A nanobody against an SseB N-terminal domain-containing protein

We begin with a 117-residue nanobody that sat across a largely helical patch of its target, an SseB protein N-terminal domain-containing protein from Comamonadaceae. CDR1 lay along a target loop, CDR2 rested against helices, and CDR3 reached toward a neighboring strand.

Target sequence: MSSDILTALESKLQSAQQGQCSAPELFEEMLASQIIVLLDKPIAEDGRWDPTARPLTLNSPNGFAVMALFTMHEKAAPWVQQAPAHVHALFVDFAWIVRGLAPQVGLVINPGDALGLELQPETAQKLAVAARNLPTA

Starting nanobody: QVQLVESGGGLVQSGDSLRLSCTASGRIDNFLILGWYRQAPGKRRELVADILAELTTTYADSVKGRFTISRDNTKDTVYLQMNSLKPEDTAVYYCNAEALFNGKQYWGKGTQVTVSS

The predicted pose of the binder on its target:
Amino acid sequence: MSSDILTALESKLQSAQQGQCSAPELFEEMLASQIIVLLDKPIAEDGRWDPTARPLTLNSPNGFAVMALFTMHEKAAPWVQQAPAHVHALFVDFAWIVRGLAPQVGLVINPGDALGLELQPETAQKLAVAARNLPTA
Amino acid sequence: QVQLVESGGGLVQSGDSLRLSCTASGRIDNFLILGWYRQAPGKRRELVADILAELTTTYADSVKGRFTISRDNTKDTVYLQMNSLKPEDTAVYYCNAEALFNGKQYWGKGTQVTVSS
Repeated sequence: MSSDILTALESKLQSAQQGQCSAPELFEEMLASQIIVLLDKPIAEDGRWDPTARPLTLNSPNGFAVMALFTMHEKAAPWVQQAPAHVHALFVDFAWIVRGLAPQVGLVINPGDALGLELQPETAQKLAVAARNLPTA
Repeated sequence: QVQLVESGGGLVQSGDSLRLSCTASGRIDNFLILGWYRQAPGKRRELVADILAELTTTYADSVKGRFTISRDNTKDTVYLQMNSLKPEDTAVYYCNAEALFNGKQYWGKGTQVTVSS
């Protein structure tokens, strides 16, 4: 890694892997975080997700599709080379992602990286329920 | 290796209450999902209730309003409070935990609940 400064979410992921951060603490941070999605079309002029743009989606070895999400651009770089149509990075609210996720699709954070986490479709739907119940900003 | 040990099952009459306990050999707040399943004779194992971290609880329709899942992190224990029991609740009840990072599931050996009419 060219930088060892972790984002708050990355710090919680690392701590959780070491058994020093609980799952509730990790998911509270995740639901409050912005995260990178790689899109197959340019970011809209207003800085938002173009509604026709599709996110990078992978096939989990566990038998379901997953939307790929990244805690920082460095984590996304290897995947740009493997999926060159998906080169447009956008920071979005994780809570917004889960609220809009199709029921059969899971999530993978930092695929192929040590700070990775895969969430099954059923887990992502339960997070969507939690996201809808968040206090308003 | 995480071990899950259920207790609290038994024979009761229709309308009675029981509380099931599941004690883990490790910290339960390290798990992604903790839950209770049941399997009646000749039926598939079915979800009764689970809790994602401390965020979202899910209940089977057949037990909503009667059963409550809860957890006590200081005792590394998950509970299933079962009120207004019916003969159709008769089953072996299993504790389940899903690991946060590797997707591994852990199962208890089960505890029998029998509800006589």

Binder leucines gathered around the target's Phe27, with polar contacts to its Gly19, Gln120 and Lys126 nearby. Numbering runs sequentially along each chain, without an antibody scheme. All structures and binding effects here were computed, and none was tested experimentally. Each mutant was made from, and compared with, the best design so far, the current lead.

1. Leu55Phe, in CDR2, was probably a worse binder, by prediction. The leucine had rested against the target's Phe27 and Ala130, whereas the mutant could not be placed reliably. A rigid aromatic ring may have fitted this hydrophobic spot poorly.

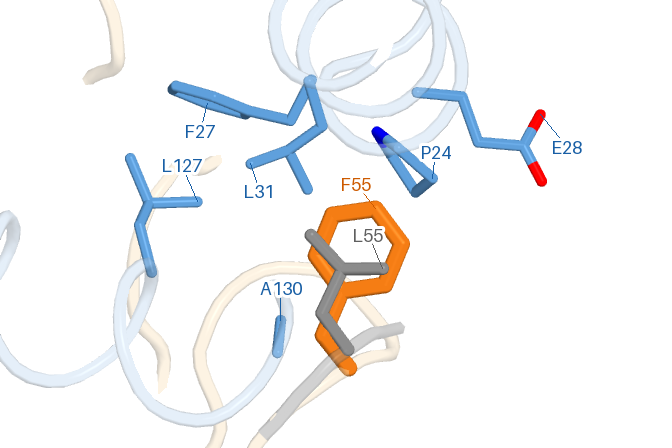
Leu55Phe, with the old side chain gray, the new one orange, and target residues including Phe27 and Ala130 blue. Only one of the repeated predictions is pictured each time, with dashes for its possible hydrogen bonds; the discussion ignores those that don't recur across predictions.

2. For Thr56Ile, also in CDR2, binding was expected to be weaker than the current lead's. Threonine had hydrogen-bonded to the backbone of the target's Lys126 and leaned against that residue and Val129. The mutant's pose was uncertain, but losing the hydroxyl plausibly cost that bond.

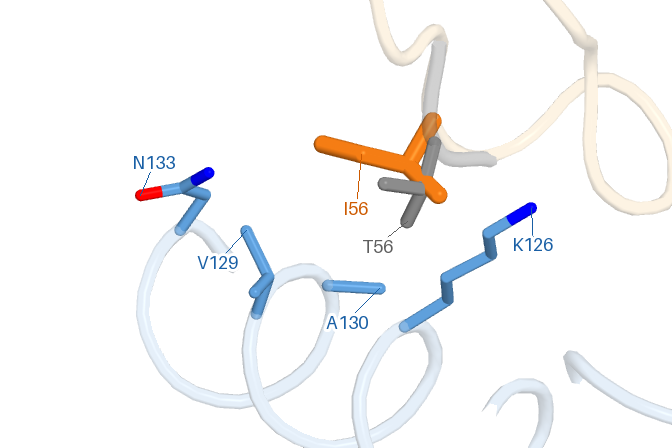
Thr56Ile beside target Lys126, Val129 and Ala130.

3. With Arg27Lys, in CDR1, modeled binding dropped sharply. Arginine had made a hydrogen bond to the backbone of the target's Gly19, and no dependable pose emerged with lysine. The charge was unchanged, suggesting that arginine's reach or its guanidinium group mattered.

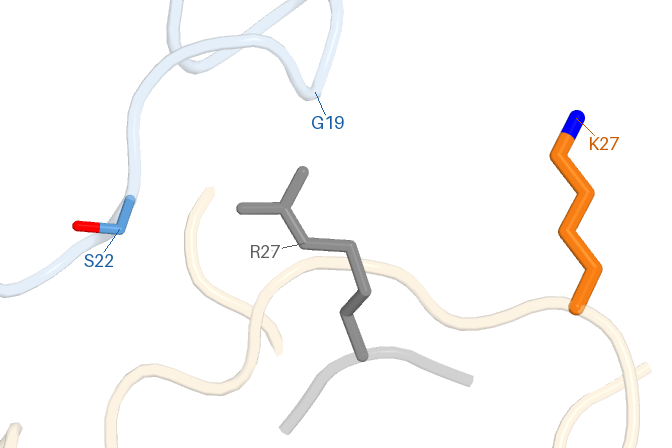
Arg27Lys laid onto the earlier design's pose, near target Gly19 and Ser22.

4. Glu98Met, in CDR3, was predicted to make a far worse binder. Glutamate had hydrogen-bonded to the target's Gln120, a role for which methionine is poorly suited. That may explain the loss, although the mutant's placement was too uncertain to tell.

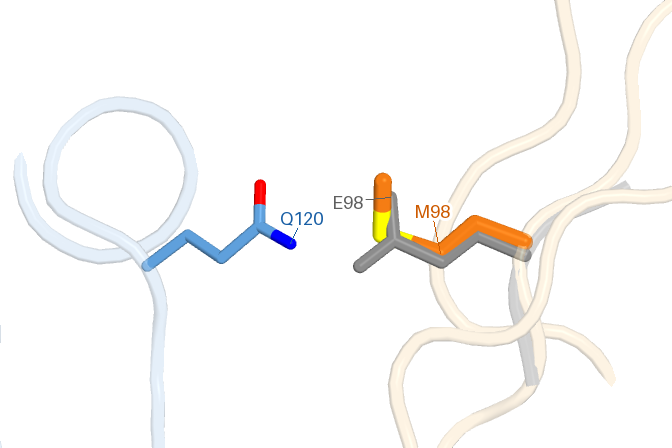
Glu98Met and target Gln120.

5. For Gly103Asn, in CDR3, the expectation was stronger binding. Glycine had made no consistent contact, while asparagine formed a hydrogen bond with the target's Gln120. Its amide probably supplied a useful partner at this polar edge. The mutant became the current lead.

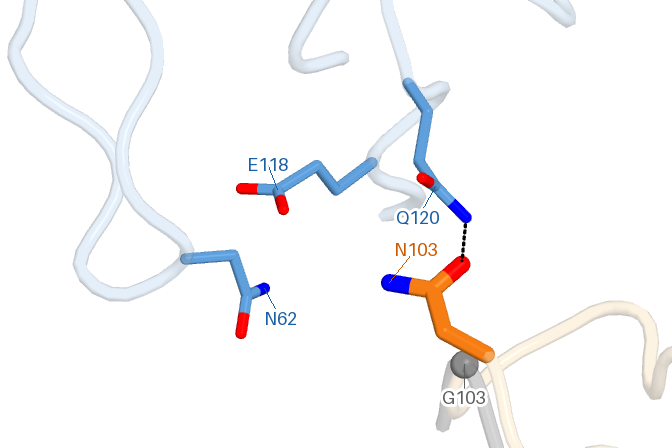
Gly103Asn near target Asn62, Glu118 and Gln120.

6. Leu55Pro came next, and predicted binding fell steeply. In the current lead, the leucine touched the target's Ala130; with proline, no convincing pose was found. Proline has less reach and restricts the backbone, so it may have distorted CDR2 as well.

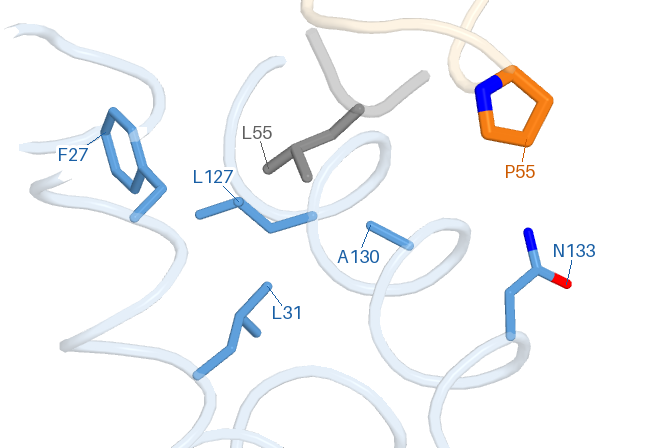
Leu55Pro laid onto the earlier design's pose, near target Phe27, Leu127 and Ala130.

7. Asn103Tyr was probably a neutral change, according to the model. Tyrosine gave up the hydrogen bond to the target's Gln120, but lay against its Asn62, Glu118 and Gln120 and hydrogen-bonded to both the backbone and side chain of Glu118. The broader contact brought no clear gain, and asparagine stayed.

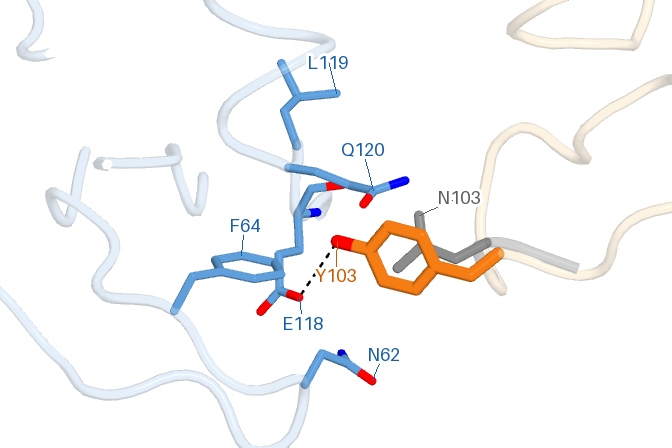
Asn103Tyr among target Asn62, Phe64, Glu118 and Gln120.

8. For Leu52Glu, in CDR2, much weaker binding was expected. Leucine had nestled against the target's Lys126 and Leu127, and the mutant had no trustworthy pose. A nearby lysine might seem to invite an acid, but partly burying a charge in place of hydrophobic contact was probably costly.

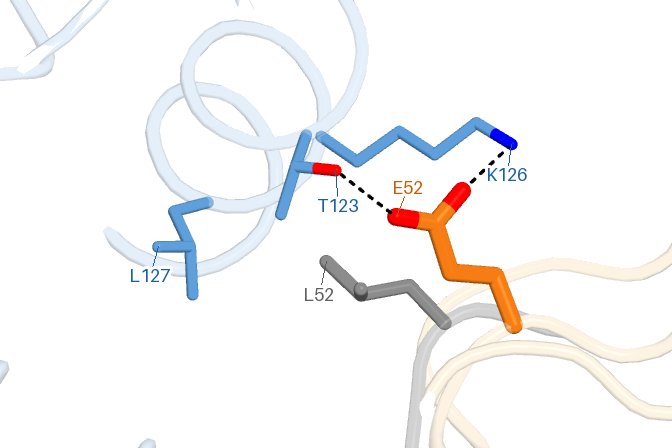
Leu52Glu beside target Thr123, Lys126 and Leu127.

9. With Asn103Val, modeled binding dropped. Asparagine's hydrogen bond disappeared, and valine only grazed the target's Asn62 and Gln120. Taken with glycine and tyrosine, this suggested that the position rewarded a side chain able to hydrogen-bond.

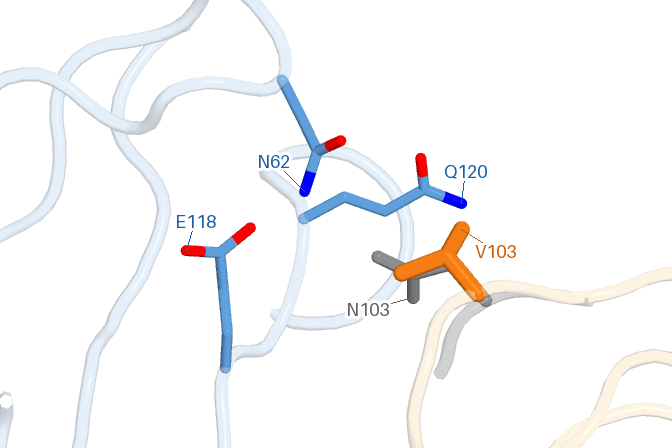
Asn103Val near target Asn62, Glu118 and Gln120.

10. Leu100Trp, in CDR3, gave a far worse binder in the prediction. Leucine had fitted among the target's Ala23, Leu26 and Phe27, while the tryptophan mutant could not be positioned with confidence. The indole was probably too bulky for that space.

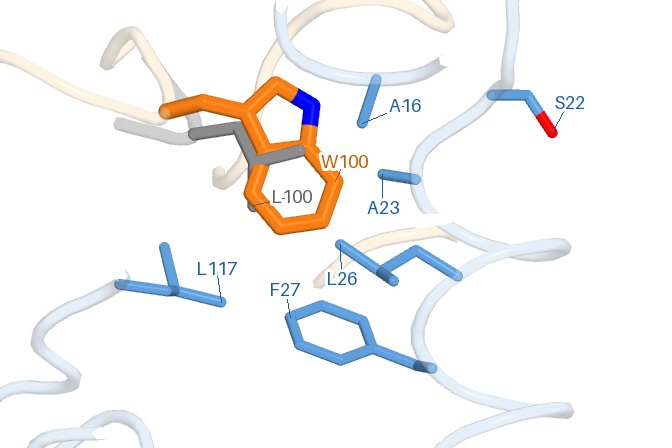
Leu100Trp among target Ala23, Leu26, Phe27 and Leu117.

11. For Leu32Tyr, in CDR1, binding was expected to be far weaker than the current lead's. Leucine had contacted the target's Phe27 and Thr123. The mutant's pose was unresolved, but a larger ring carrying a hydroxyl may have crowded this mostly hydrophobic center.

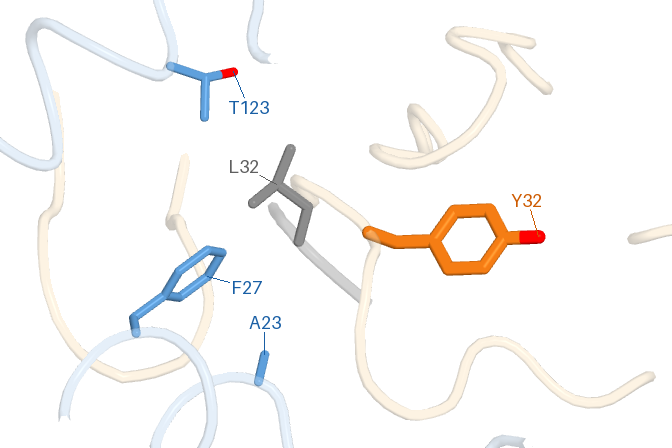
Leu32Tyr beside target Ala23, Phe27 and Thr123.

12. With Ala53Val, in CDR2, predicted binding rose sharply. Valine kept alanine's contacts with the target's Ala23 and Pro24 and also reached Phe27, so its extra methyl groups probably filled a small gap. The gain came even though binder Glu98 lost its hydrogen bond to target Gln120, and binder Leu100 lost touch with target Leu26. This became the current lead, carrying Gly103Asn with it.

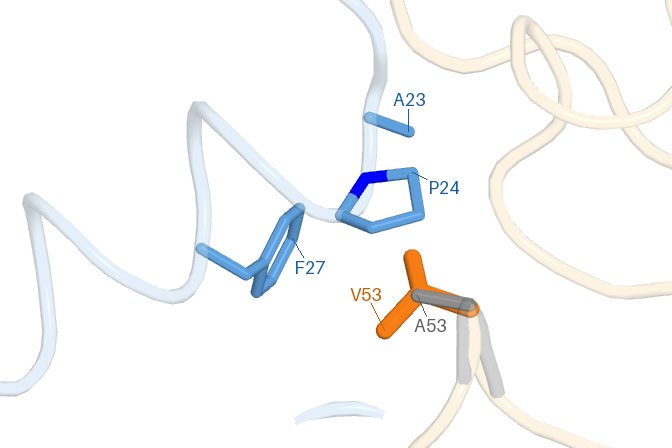
Ala53Val beside target Ala23, Pro24 and Phe27.

13. Ala99Gly, in CDR3, was probably neutral, as modeled. Neither residue made consistent contact with the target, and the methyl group seemed to matter little. Alanine was kept.

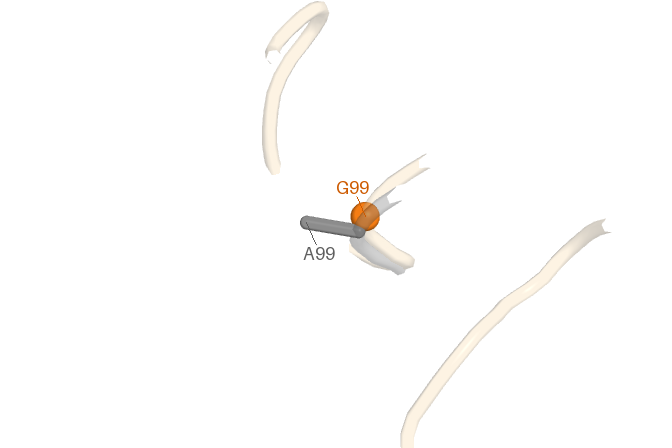
Ala99Gly, with no target residue close enough to draw.

14. For Asn30Gln, in CDR1, stronger binding was expected. Asparagine had only brushed the target's Cys21, Ser22 and Ala23, whereas glutamine settled against its Gly19. One more methylene apparently let the side chain reach that part of the loop. The mutation joined the current lead.

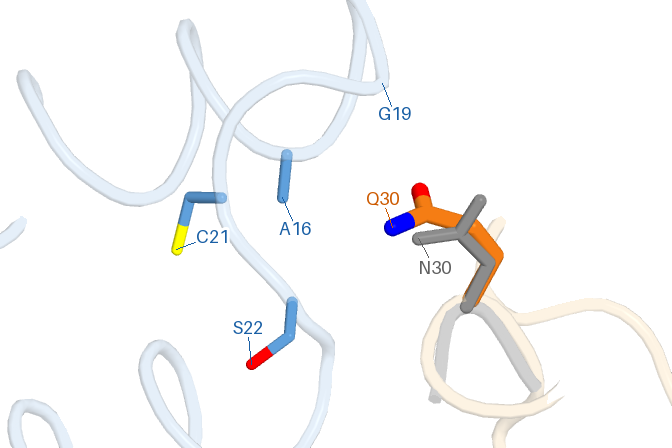
Asn30Gln near target Gly19, Cys21 and Ser22.

15. With Leu55Ile, computed binding fell. Isoleucine kept the contact with the target's Ala130 and added its Phe27, while binder Leu52 picked up target Thr123. These contacts did not explain the loss, though all the substitutions tried here pointed to a preference for leucine's shape.

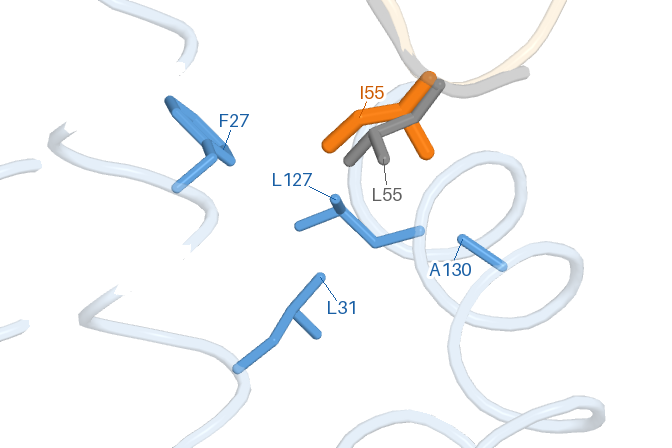
Leu55Ile among target Phe27, Leu31, Leu127 and Ala130.

16. Thr58Asn, in CDR2, was probably a worse binder, going by the model. Both residues merely skimmed the target's Lys126, so the contacts offered no explanation.

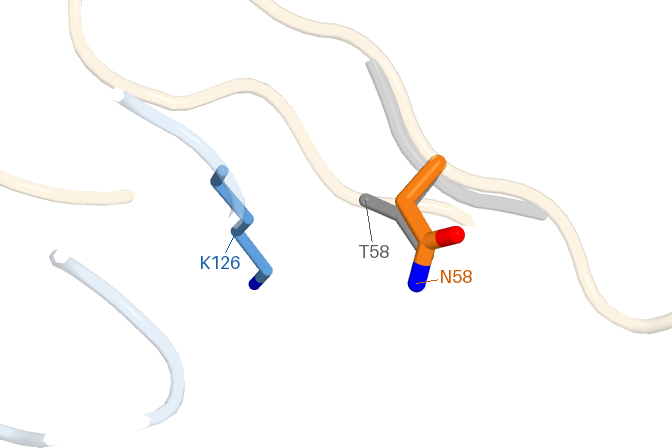
Thr58Asn and target Lys126.

17. For Leu100Met, binding was expected to be on par with the current lead's. Leucine by then touched the target's Ala23, Phe27 and Leu117, and methionine retained only Ala23. A flexible hydrophobic chain of similar size seemed tolerable where tryptophan had not been. Leucine stayed.

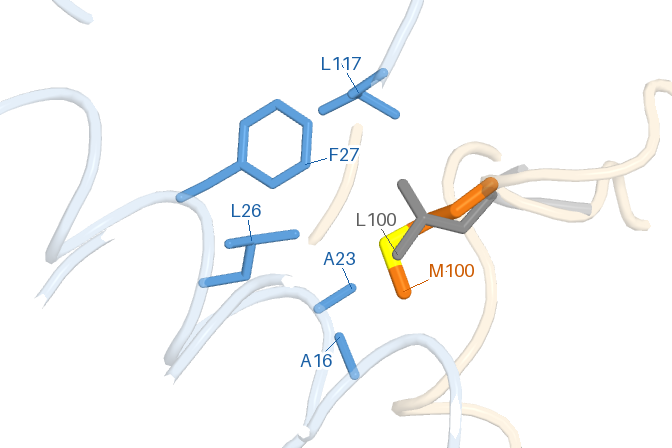
Leu100Met among target Ala23, Leu26, Phe27 and Leu117.

18. With Asp50Glu, in CDR2, modeled binding dropped heavily. Both acids formed a salt bridge with the target's Lys126, and binder Leu55 even regained contact with target Phe27. The contacts did not account for the result; perhaps the longer chain made the bridge only under strain.

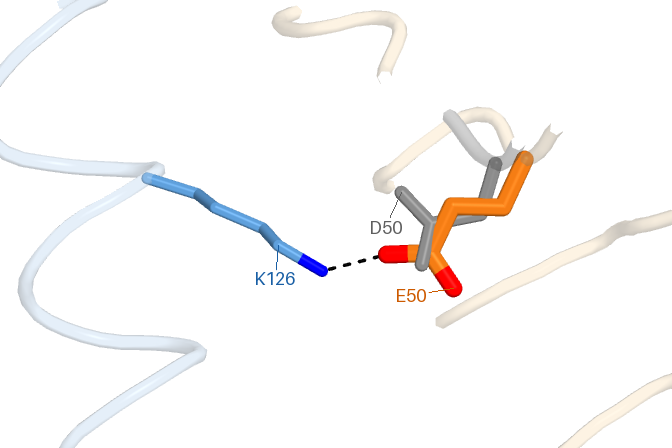
Asp50Glu and target Lys126.

The best design overall combined Asn30Gln, Ala53Val and Gly103Asn. Its interface was modeled with confidence, and it was predicted to bind far better than the start.

Final nanobody: QVQLVESGGGLVQSGDSLRLSCTASGRIDQFLILGWYRQAPGKRRELVADILVELTTTYADSVKGRFTISRDNTKDTVYLQMNSLKPEDTAVYYCNAEALFNNKQYWGKGTQVTVSS

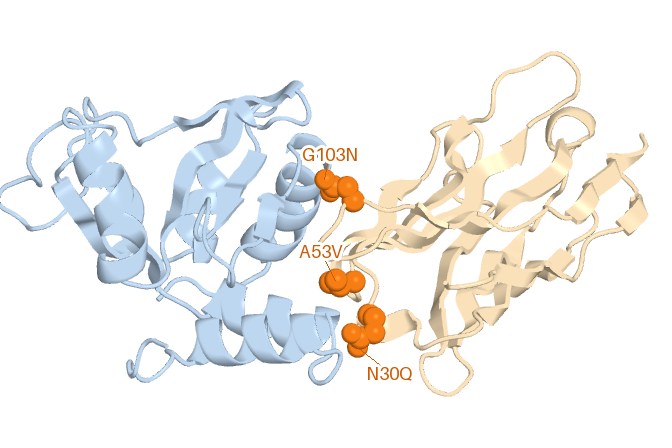
The final complex, with the target pale blue, the binder pale orange, and side chains that differ from the start as orange spheres.

So what did this target want? The predictions favored medium-sized aliphatic side chains around its Ala23 and Phe27: leucine at binder position 32, valine at 53, and leucine or methionine at 100. Binder Leu52 and Leu55 extended that surface to the target's Leu127 and Ala130. Binder Glu54 and Phe101 also made contact but were never varied.

Around this center, they favored polar groups of the right length. Binder Arg27 and Gln30 met target Gly19, beside the untested backbone link from binder Asp29 to target Ala23, and binder Asp50 and Thr56 held target Lys126. In CDR3, they preferred glutamate at 98 and asparagine or tyrosine at 103, although neither position kept a steady contact in the final model.

The predictions argued against aromatic rings at binder positions 32, 55 and 100, an acid at 52, proline at 55, and hydrophobic replacements for the hydrogen-bonding residues. Even conservative swaps at 27, 50, 55 and 58 lowered predicted binding. The favored changes were small additions where a short residue appeared to leave room.